# Nanobody edits against a Myxococcaceae DUF1036 protein

Target, a DUF1036 domain-containing protein from Myxococcaceae: MTTRKLMMAVGALAGLGFAMPAHAWVQFCNGTSATIWTAYSWRQTSCATGWAKRGWWSLTPGQCKIVYGPAITNRYSYYFAEGGGRTWSGPYYTCTPYAAFNLCDHQCFSPSRNLGYRQLDTGSYTNYTLTLRP

Starting nanobody, numbered sequentially along the chain: QVQLQESGGGVVGPGGSLRLACAFSGRSISSYVMAWFRQTPGEERDFVAAISSSGGVTSYGDFVEGRFTITRDNAKNTVNLQMNFLKPEDTADYYCAAKHATGVFGTYDYWGQGTQVTVSS

Predicted complex (target, then binder):
């Protein structure tokens, strides 16, 4: 009975005047011809510095993954990506482990790099897709 | 004009204690995350401790191992680092830093000039 309830609930919500709570996600897509690896940082008040960071999502060419599923509480977030001889970077530096991580921003586990993240402005969108292009 | 000034550094024997203070002038610390970092010559800065603008959330570097306590006093516009059970490897320059609670990821807006802590064996 569980699978039918999920599908019926979604359909019923859409048919009832569509007053669903705001649901926001951030999705990264690979617009290149090589596999890329992405890291993402978001506002997290349970971290003393106010920021969390997570990586790595691997994306094969054309692949998309949701990197942030909770309700967006801050317009700005940050990302880094690399692969196929390219980087997507900016001036916002933090310690970034080589291994997969899900951390508060103050944490730094070796081996790591000091990588420059790029600001992502999601504006007022409830859903946001960032496509990483050559 | 905004300034951070550390004090309370000095020389202490192993197992000893020191209390560092950081005075923030030109702005109220009430809107800032306050943090301590340390650095030895030739190495990158290490995170020591941070305290949220509300004072309700603290974080510590792994090497702290429960020996240090960060506190803030918004009325005095200061942040303190109580350092207990000091070890020779705690020898470093200690820096206070501040970032606005709504500020950007990965950067601190203000840094102090540092205060030297030396733990002699």
């Amino acid at each position: 009975m569980t699978t039918r309830k999920l599908m019926m609930a979604v359909g019923a919500l859409a048919g009832l005047g569509f007053a669903m709570p705001a649901h926001a996600w951030v999705q990264f897509c690979n617009g290149t011809s090589a596999t890329i690896w992405t890291a993402y940082s978001w506002r997290q008040t349970s971290c003393a510095t106010g920021w969390a960071k997570r990586g790595w999502w691997s994306l094969t060419p054309g692949q998309c993954k949701i990197v942030y599923g909770p309700a967006i509480t801050n317009r700005y977030s940050y990302y880094f990506a690399e692969g196929g001889g390219r980087t997507w970077s900016g001036p916002y530096y933090t310690c970034t482990p080589y291994a997969a991580f899900n951390l508060c921003d103050h944490q730094c586990f070796s081996p790591s790099r000091n990588l420059g993240y790029r600001q992502l402005d999601t504006g007022s969108y409830t859903n946001y897709t960032l496509t990483l292009r050559p | 004009q905004v300034q951070l000034q550390e004090s309370g550094g000095g020389v202490v024997g192993p197992g000893g204690s020191l209390r560092l203070a950081c005075a923030f002038s030109g702005r109220s610390i009430s809107s800032y995350v306050m943090a301590w970092f340390r650095q030895t010559p030739g190495e990158e800065r290490d995170f020591v401790a941070a305290i949220s603008s509300s004072g309700g959330v603290t974080s510590y570097g792994d090497f702290v191992e429960g020996r240090f306590t960060i506190t803030r006093d918004n009325a005095k516009n200061t942040v303190n680092l109580q350092m207990n059970f000091l070890k020779p490897e705690d020898t470093a320059d200690y820096y206070c830093a501040a970032k606005h609670a709504t500020g950007v990821f990965g950067t601190y807006d203000y840094w102090g000039q540092g205060t030297q802590v030396t733990v002699s064996s």

All structures and binding changes here are computed predictions for each mutant, not measurements.

Mutant 1. The edit is glycine in place of Ala101, a CDR3 residue whose backbone hydrogen-bonds to the target's Arg43. Once glycine is in the sequence, affinity is predicted to be much lower than in the starting design, which is kept. The mutant has no reliable placement on the target. Glycine can make the same backbone bond, so the likely cost is extra flexibility in the loop that presents it.

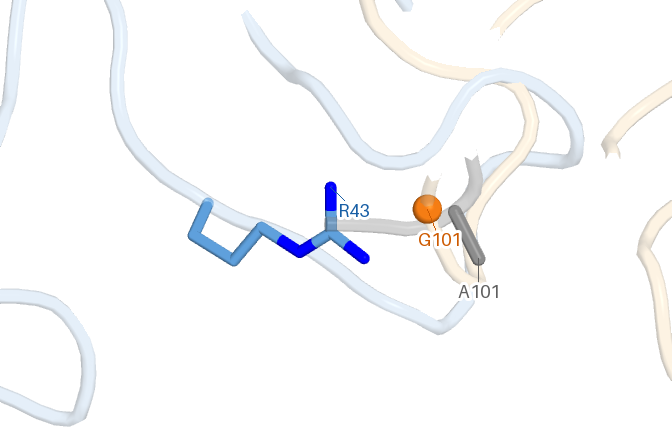
Glycine in place of Ala101 near target Arg43, laid onto the earlier design's pose, with the old side chain gray, the new residue orange and target residues blue. In every panel, a dashed line is a polar contact in that particular model; the text follows the consensus of the predictions, so the two can differ.

Mutant 2. Tyrosine goes in place of CDR3's Phe105, which rests against the target's Ser41, Trp51, Tyr78, Thr94, Asp105 and Tyr117. The edit is predicted to weaken binding and is dropped. Where the nanobody sits becomes uncertain. Tyrosine adds only a hydroxyl, which may lack room or a hydrogen-bond partner in this aromatic-rich pocket.

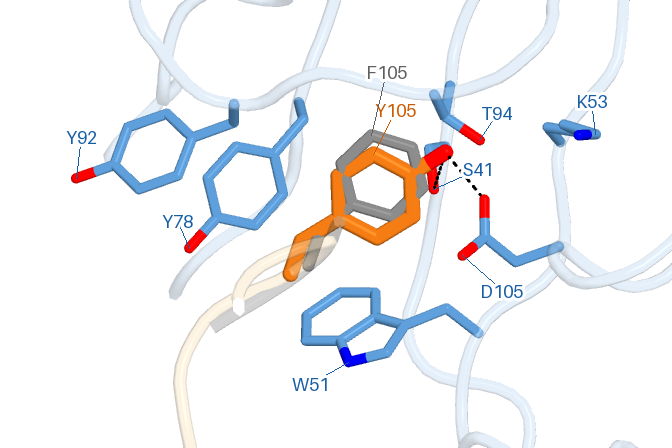
Tyrosine in place of Phe105, with target residues including Ser41, Trp51, Tyr78 and Asp105.

Mutant 3. There are two edits: lysine in place of Val33 in CDR1, and leucine in place of Val104 in CDR3. The valines lie against the target's Thr49 and Tyr92, respectively. The predicted annotation for the pair is strongly affinity-reducing, and neither is kept. No dependable binding mode emerges. Both edits lengthen a compact contact residue and lysine adds a charge, so either could disturb the fit.

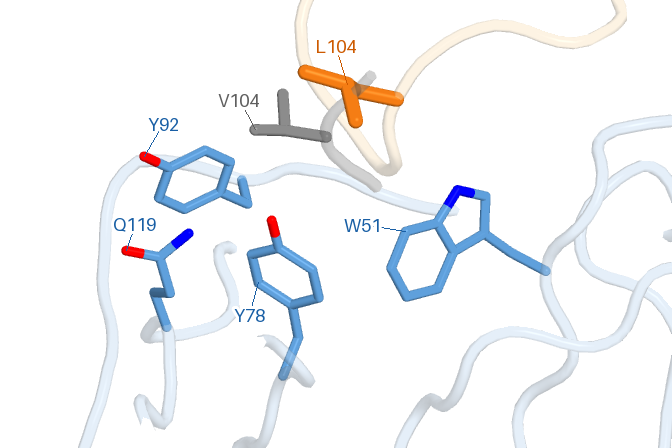
Leucine in place of Val104, with target Trp51, Tyr78, Tyr92 and Gln119.

Mutant 4. CDR2 takes serine in place of Ala50 and leucine in place of Thr58. Both original residues brush the target's Ala48, and Ala50 also grazes its Thr49. With both edits in the sequence, predicted affinity is much lower, so they are discarded. The complex has no well-defined arrangement. Such light contacts do not explain so large a loss, and the two effects cannot be separated.

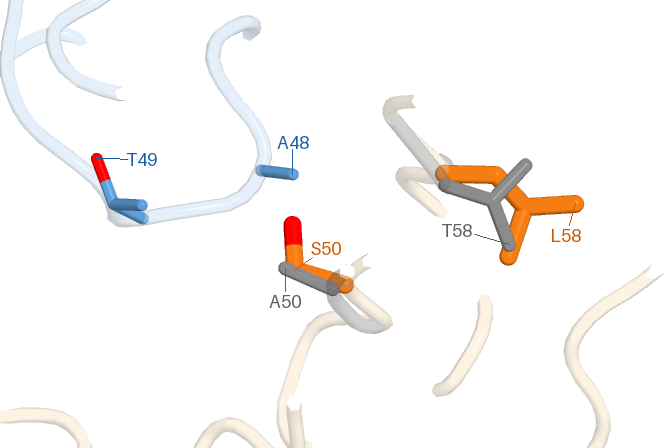
Serine in place of Ala50 and leucine in place of Thr58, with target Ala48 and Thr49.

Mutant 5. The edit is asparagine in place of Lys99, near the start of CDR3, where the lysine makes only glancing contact with the target's Thr49 and Trp51. Asparagine is expected to weaken binding, and lysine stays. The nanobody's position is left in doubt. The lysine's reach or positive charge may matter more than its contacts suggest.

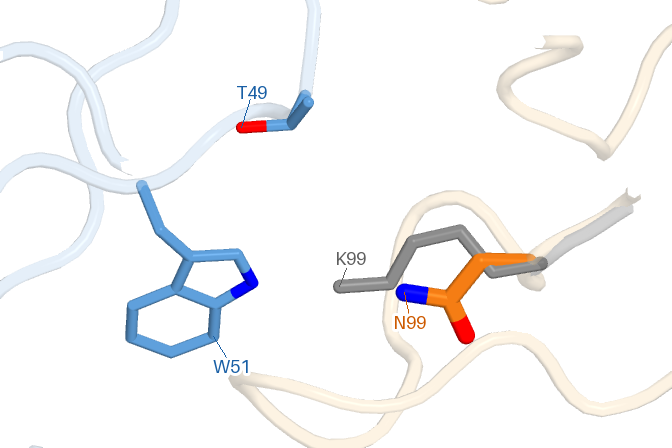
Asparagine in place of Lys99, with target Thr49 and Trp51.

Mutant 6. Leucine goes in place of the same Lys99, at the edge of the target's Thr49 and Trp51. The edit is annotated as strongly affinity-reducing in the prediction and is not kept. The mutant cannot be placed with confidence. Leucine offers a hydrocarbon surface much as the lysine's stem does, but that alone is apparently not enough.

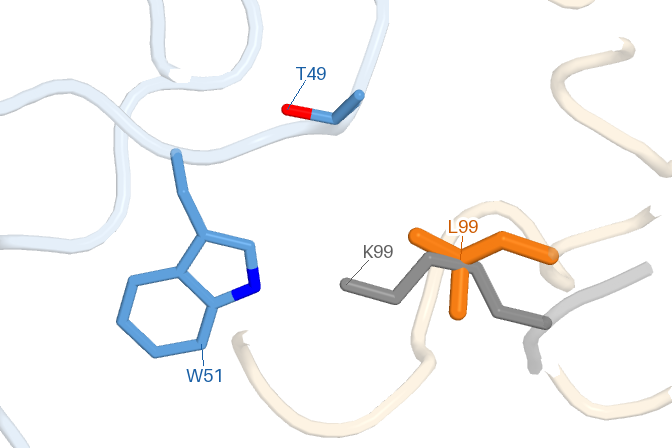
Leucine in place of Lys99, with target Thr49 and Trp51.

Mutant 7. The edit is histidine in place of Ser59, a CDR2 residue that sits against His106 in a target loop. Once histidine is present, affinity is expected to be far lower, so the edit is set aside. No clear docking geometry remains. An imidazole ring is probably too bulky for a spot where a small serine already reaches the target.

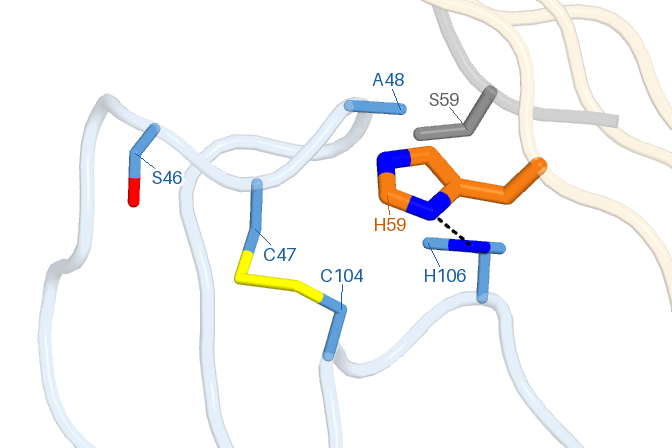
Histidine in place of Ser59, with target Ser46, Cys47, Ala48, Cys104 and His106.

Mutant 8. Glutamine goes in place of CDR3's Thr102, which has no consistent contact with the target. The edit leaves predicted binding about unchanged, and the starting sequence remains the best design so far. Glutamine finds no lasting partner either, which probably explains why the exchange matters so little.

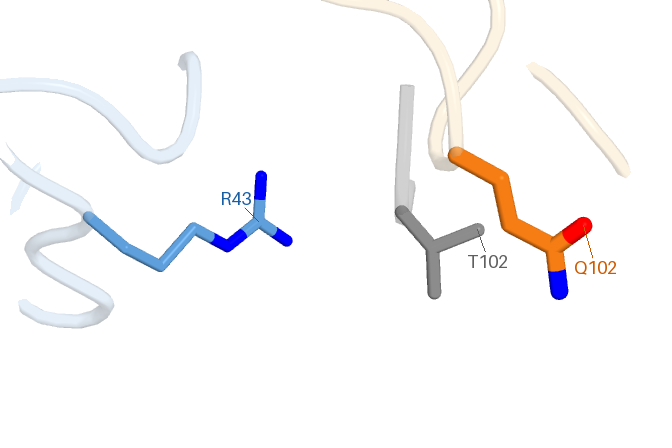
Glutamine in place of Thr102, with target Arg43.

Mutant 9. CDR3 takes arginine in place of Gly103 and isoleucine in place of Val104. The glycine skims the target's Trp51, and the valine leans on its Tyr92. The computed annotation is strongly affinity-reducing, and both edits are dropped. The resulting complex is too uncertain to read contacts from. Arginine could crowd the tryptophan or restrict a bend that glycine allows, although isoleucine's extra carbon may also contribute.

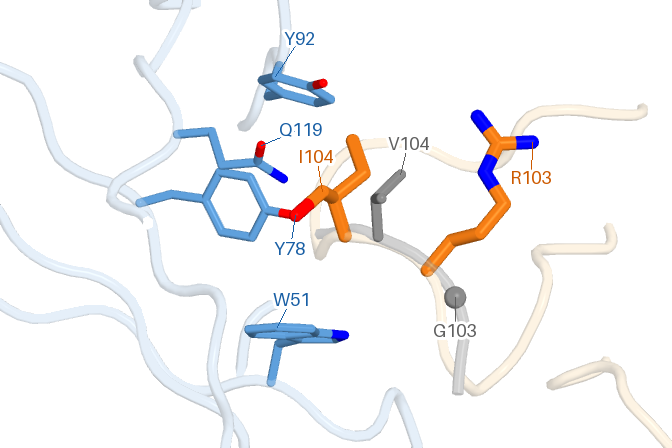
Arginine in place of Gly103 and isoleucine in place of Val104, with target Trp51, Tyr78, Tyr92 and Gln119.

Mutant 10. The edit is threonine in place of Lys99, the light contact with the target's Thr49 and Trp51. With threonine in the sequence, predicted affinity falls sharply, and lysine is retained. Again there is no trustworthy pose. Asparagine, leucine and threonine are all shorter and uncharged, so length or charge may be what counts, perhaps in supporting CDR3. The contacts do not settle which.

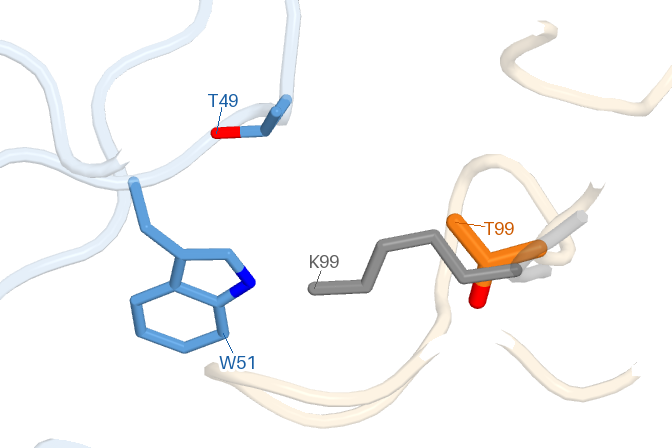
Threonine in place of Lys99, with target Thr49 and Trp51.

Mutant 11. Proline goes in place of Val104, the CDR3 residue against the target's Tyr92. The edit is predicted to strengthen binding, and this mutant becomes the best design so far. Pro104 keeps the contact with that tyrosine. Its compact ring suits an aromatic surface and restricts the backbone, so it may hold CDR3 in the bound shape without adding bulk.

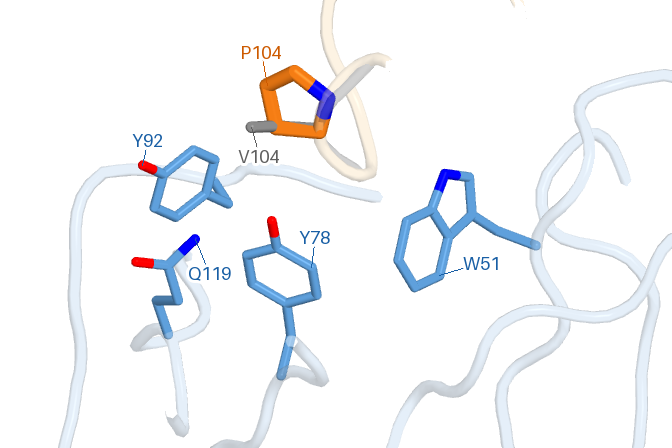
Proline in place of Val104, with target Trp51, Tyr78, Tyr92 and Gln119.

Mutant 12. Working from the Pro104 design, the edit is glutamate in place of Ala50, which only just reaches the target's Ala48 and Thr49. The predicted annotation is strongly affinity-reducing, so alanine stays. The nanobody has no settled position on the target. A longer, charged side chain probably fits poorly beside this uncharged stretch of loop. The loss in mutant 4 is consistent with a dislike of polar groups here, though it involves a second edit.

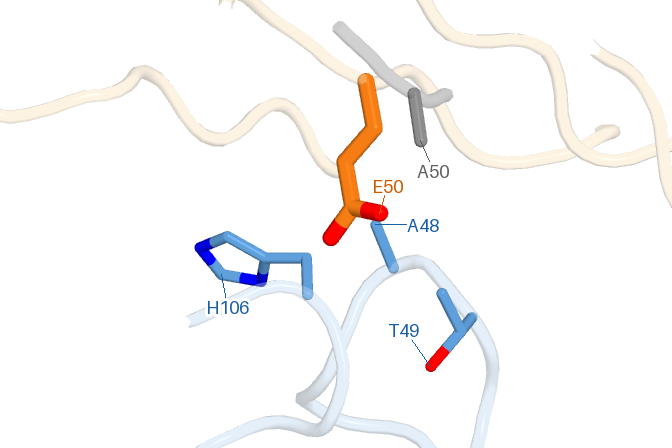
Glutamate in place of Ala50, with target Ala48, Thr49 and His106.

Mutant 13. Arginine goes in place of Ser52, a CDR2 residue in faint contact with the target's Ala48. Once arginine is in the sequence, affinity is predicted to be much lower, and the edit is not carried forward. The binding mode becomes unclear. A long, charged side chain may keep the target loop from lying close to CDR2.

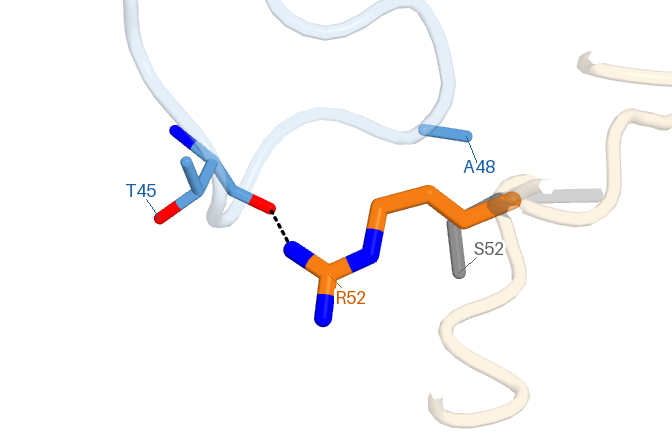
Arginine in place of Ser52, with target Thr45 and Ala48.

Mutant 14. The edit is alanine in place of Ser59, which in the best design so far only grazes the target's Ala48 and His106. Alanine strengthens predicted binding and is carried forward with Pro104. Ala59 now sits snugly against the target's His106. Removing the hydroxyl probably lets a small nonpolar group approach the ring at less cost in displaced water. Together with the histidine result, this suggests a site with little spare room.

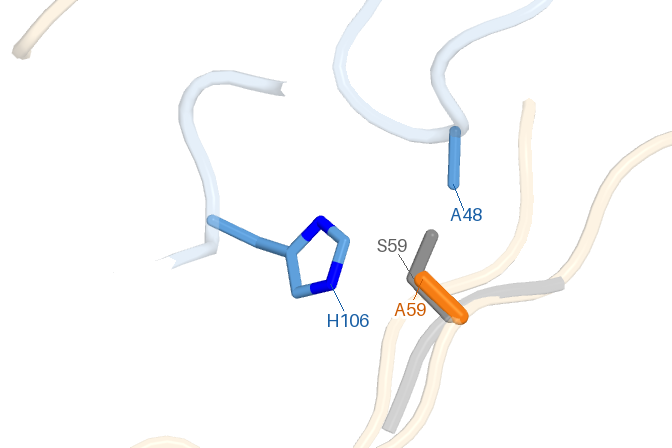
Alanine in place of Ser59, with target Ala48 and His106.

Mutant 15. There are two edits: leucine in place of Ile51 in CDR2, and leucine in place of Phe105 in CDR3. Ile51 brushes the target's Ala48, while Phe105 now contacts the target's Ser41, Trp51, Tyr78, Tyr92, Thr94, Asp105 and Tyr117. The computed annotation for the pair is affinity-enhancing, and both join the best design so far. Leu51 has no persistent target contact, and Leu105 keeps all the phenylalanine's partners, so the pocket appears not to need an aromatic ring. Leucine might fit it more easily, or the CDR2 edit might act indirectly; neither can be credited alone.

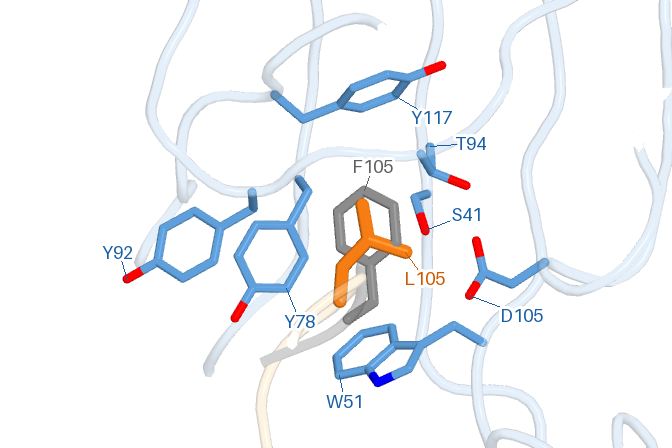
Leucine in place of Phe105, with target Ser41, Trp51, Tyr78, Tyr92, Thr94, Asp105 and Tyr117.

Mutant 16. Tryptophan goes in place of Pro104, which by now lies against the target's Tyr78 as well as Tyr92. With this edit in the sequence, expected affinity is far lower, so proline stays. The mutant has no reliable bound arrangement. Tryptophan removes the backbone restraint and is probably too large for the space beside the tyrosines. The losses with leucine and isoleucine here agree with a size limit, though each comes with another edit.

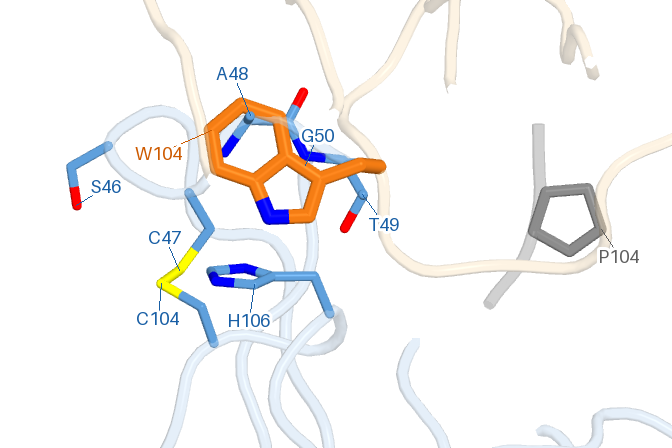
Tryptophan in place of Pro104, laid onto the earlier design's pose, with target residues including Ala48, Thr49 and His106.

Mutant 17. The edit is valine in place of Leu105, which fills the target pocket lined by Ser41, Trp51, Tyr78, Tyr92, Thr94, Asp105 and Tyr117. Valine leaves predicted binding about unchanged, and the best design so far keeps leucine. The shorter side chain loses the target's Tyr92 and Tyr117 but holds the other contacts, and the backbone of the nanobody's Gly106 gains a hydrogen bond to the target's Asp105. That bond may offset the lost packing.

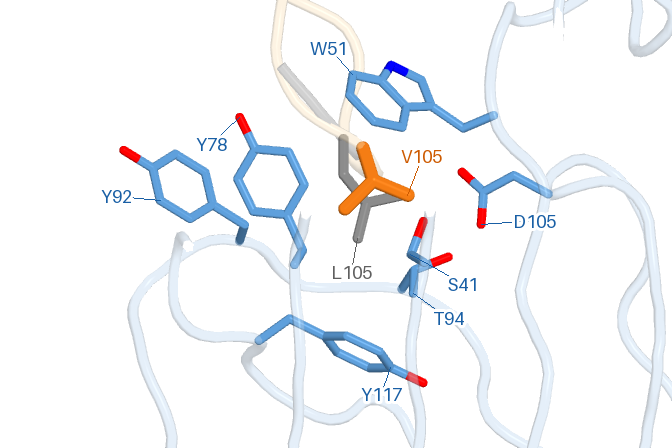
Valine in place of Leu105, with target Ser41, Trp51, Tyr78, Tyr92, Thr94, Asp105 and Tyr117.

Mutant 18. Aspartate goes in place of Leu105, in the same aromatic-rich target pocket. The predicted annotation is strongly affinity-reducing, and leucine is kept. The new aspartate makes only marginal contact with the target's Tyr93 and Asp105, and the CDR3 contacts rearrange. The backbone of Ala101 trades its hydrogen bond to the target's Arg43 for one to Trp51, the backbone of Thr102 bonds to the target's Tyr78, and Pro104 meets the target's Ser41. These gains evidently do not replace the pocket contacts. A carboxylate is probably costly to bury among aromatic rings and may be repelled by the target's own aspartate.

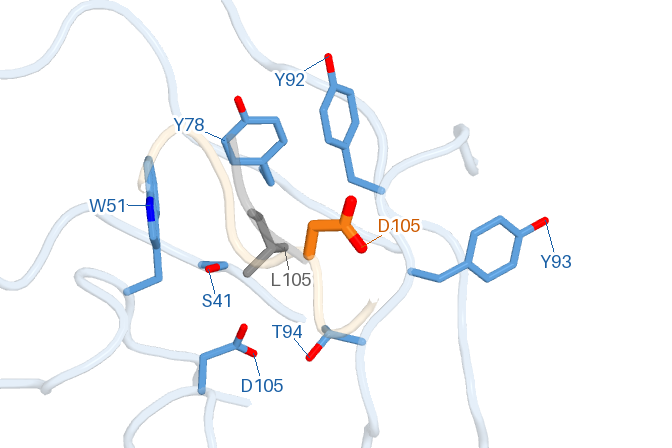
Aspartate in place of Leu105, with target Ser41, Trp51, Tyr78, Tyr92, Tyr93, Thr94 and Asp105.

The best design overall is mutant 15, which differs from the start by Leu51, Ala59, Pro104 and Leu105. It is predicted to bind much better than the starting nanobody, and its modelled interface is well defined.

Final sequence: QVQLQESGGGVVGPGGSLRLACAFSGRSISSYVMAWFRQTPGEERDFVAALSSSGGVTAYGDFVEGRFTITRDNAKNTVNLQMNFLKPEDTADYYCAAKHATGPLGTYDYWGQGTQVTVSS

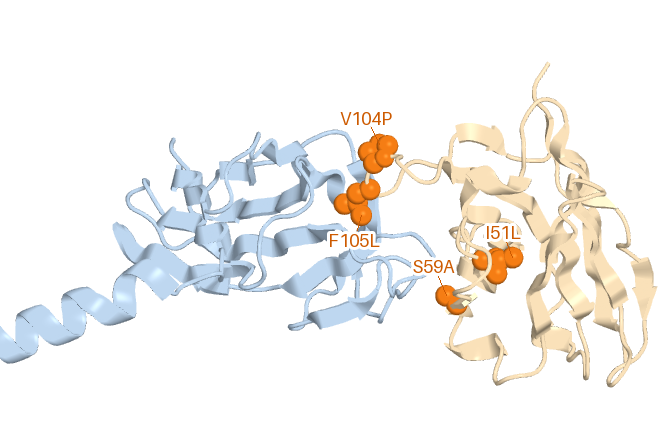
The whole final complex, with the target pale blue, the nanobody pale orange and the side chains that differ from the start as orange spheres.

Against this target, the predictions favor a CDR3 that places a nonpolar side chain at position 105, in the pocket formed by the target's strand residues Ser41, Trp51, Tyr78, Tyr92, Thr94 and Tyr117 and its loop residue Asp105. Leucine and valine do about equally well, and phenylalanine also fits. At position 104 they favor compact, rigid proline against the target's Tyr78 and Tyr92. The backbones of Ala101 and Gly103 hydrogen-bond to the target's Arg43 and Trp51, respectively, and both residues are best retained, as is Lys99 despite its light contacts. Position 102 tolerates glutamine.

Along the target's loops, the predictions favor mostly small, uncharged residues. The nanobody's Val33 meets the target's Thr49, and its Ser52 and Val57 meet Ala48. Its Ala59 and framework Phe47 lie against the target's His106, with alanine preferred to serine at position 59. On the nanobody, the predictions argue against tyrosine or aspartate at 105, tryptophan at 104, glycine at 101, shorter uncharged residues at 99, and bulky or charged side chains at 50, 52 and 59.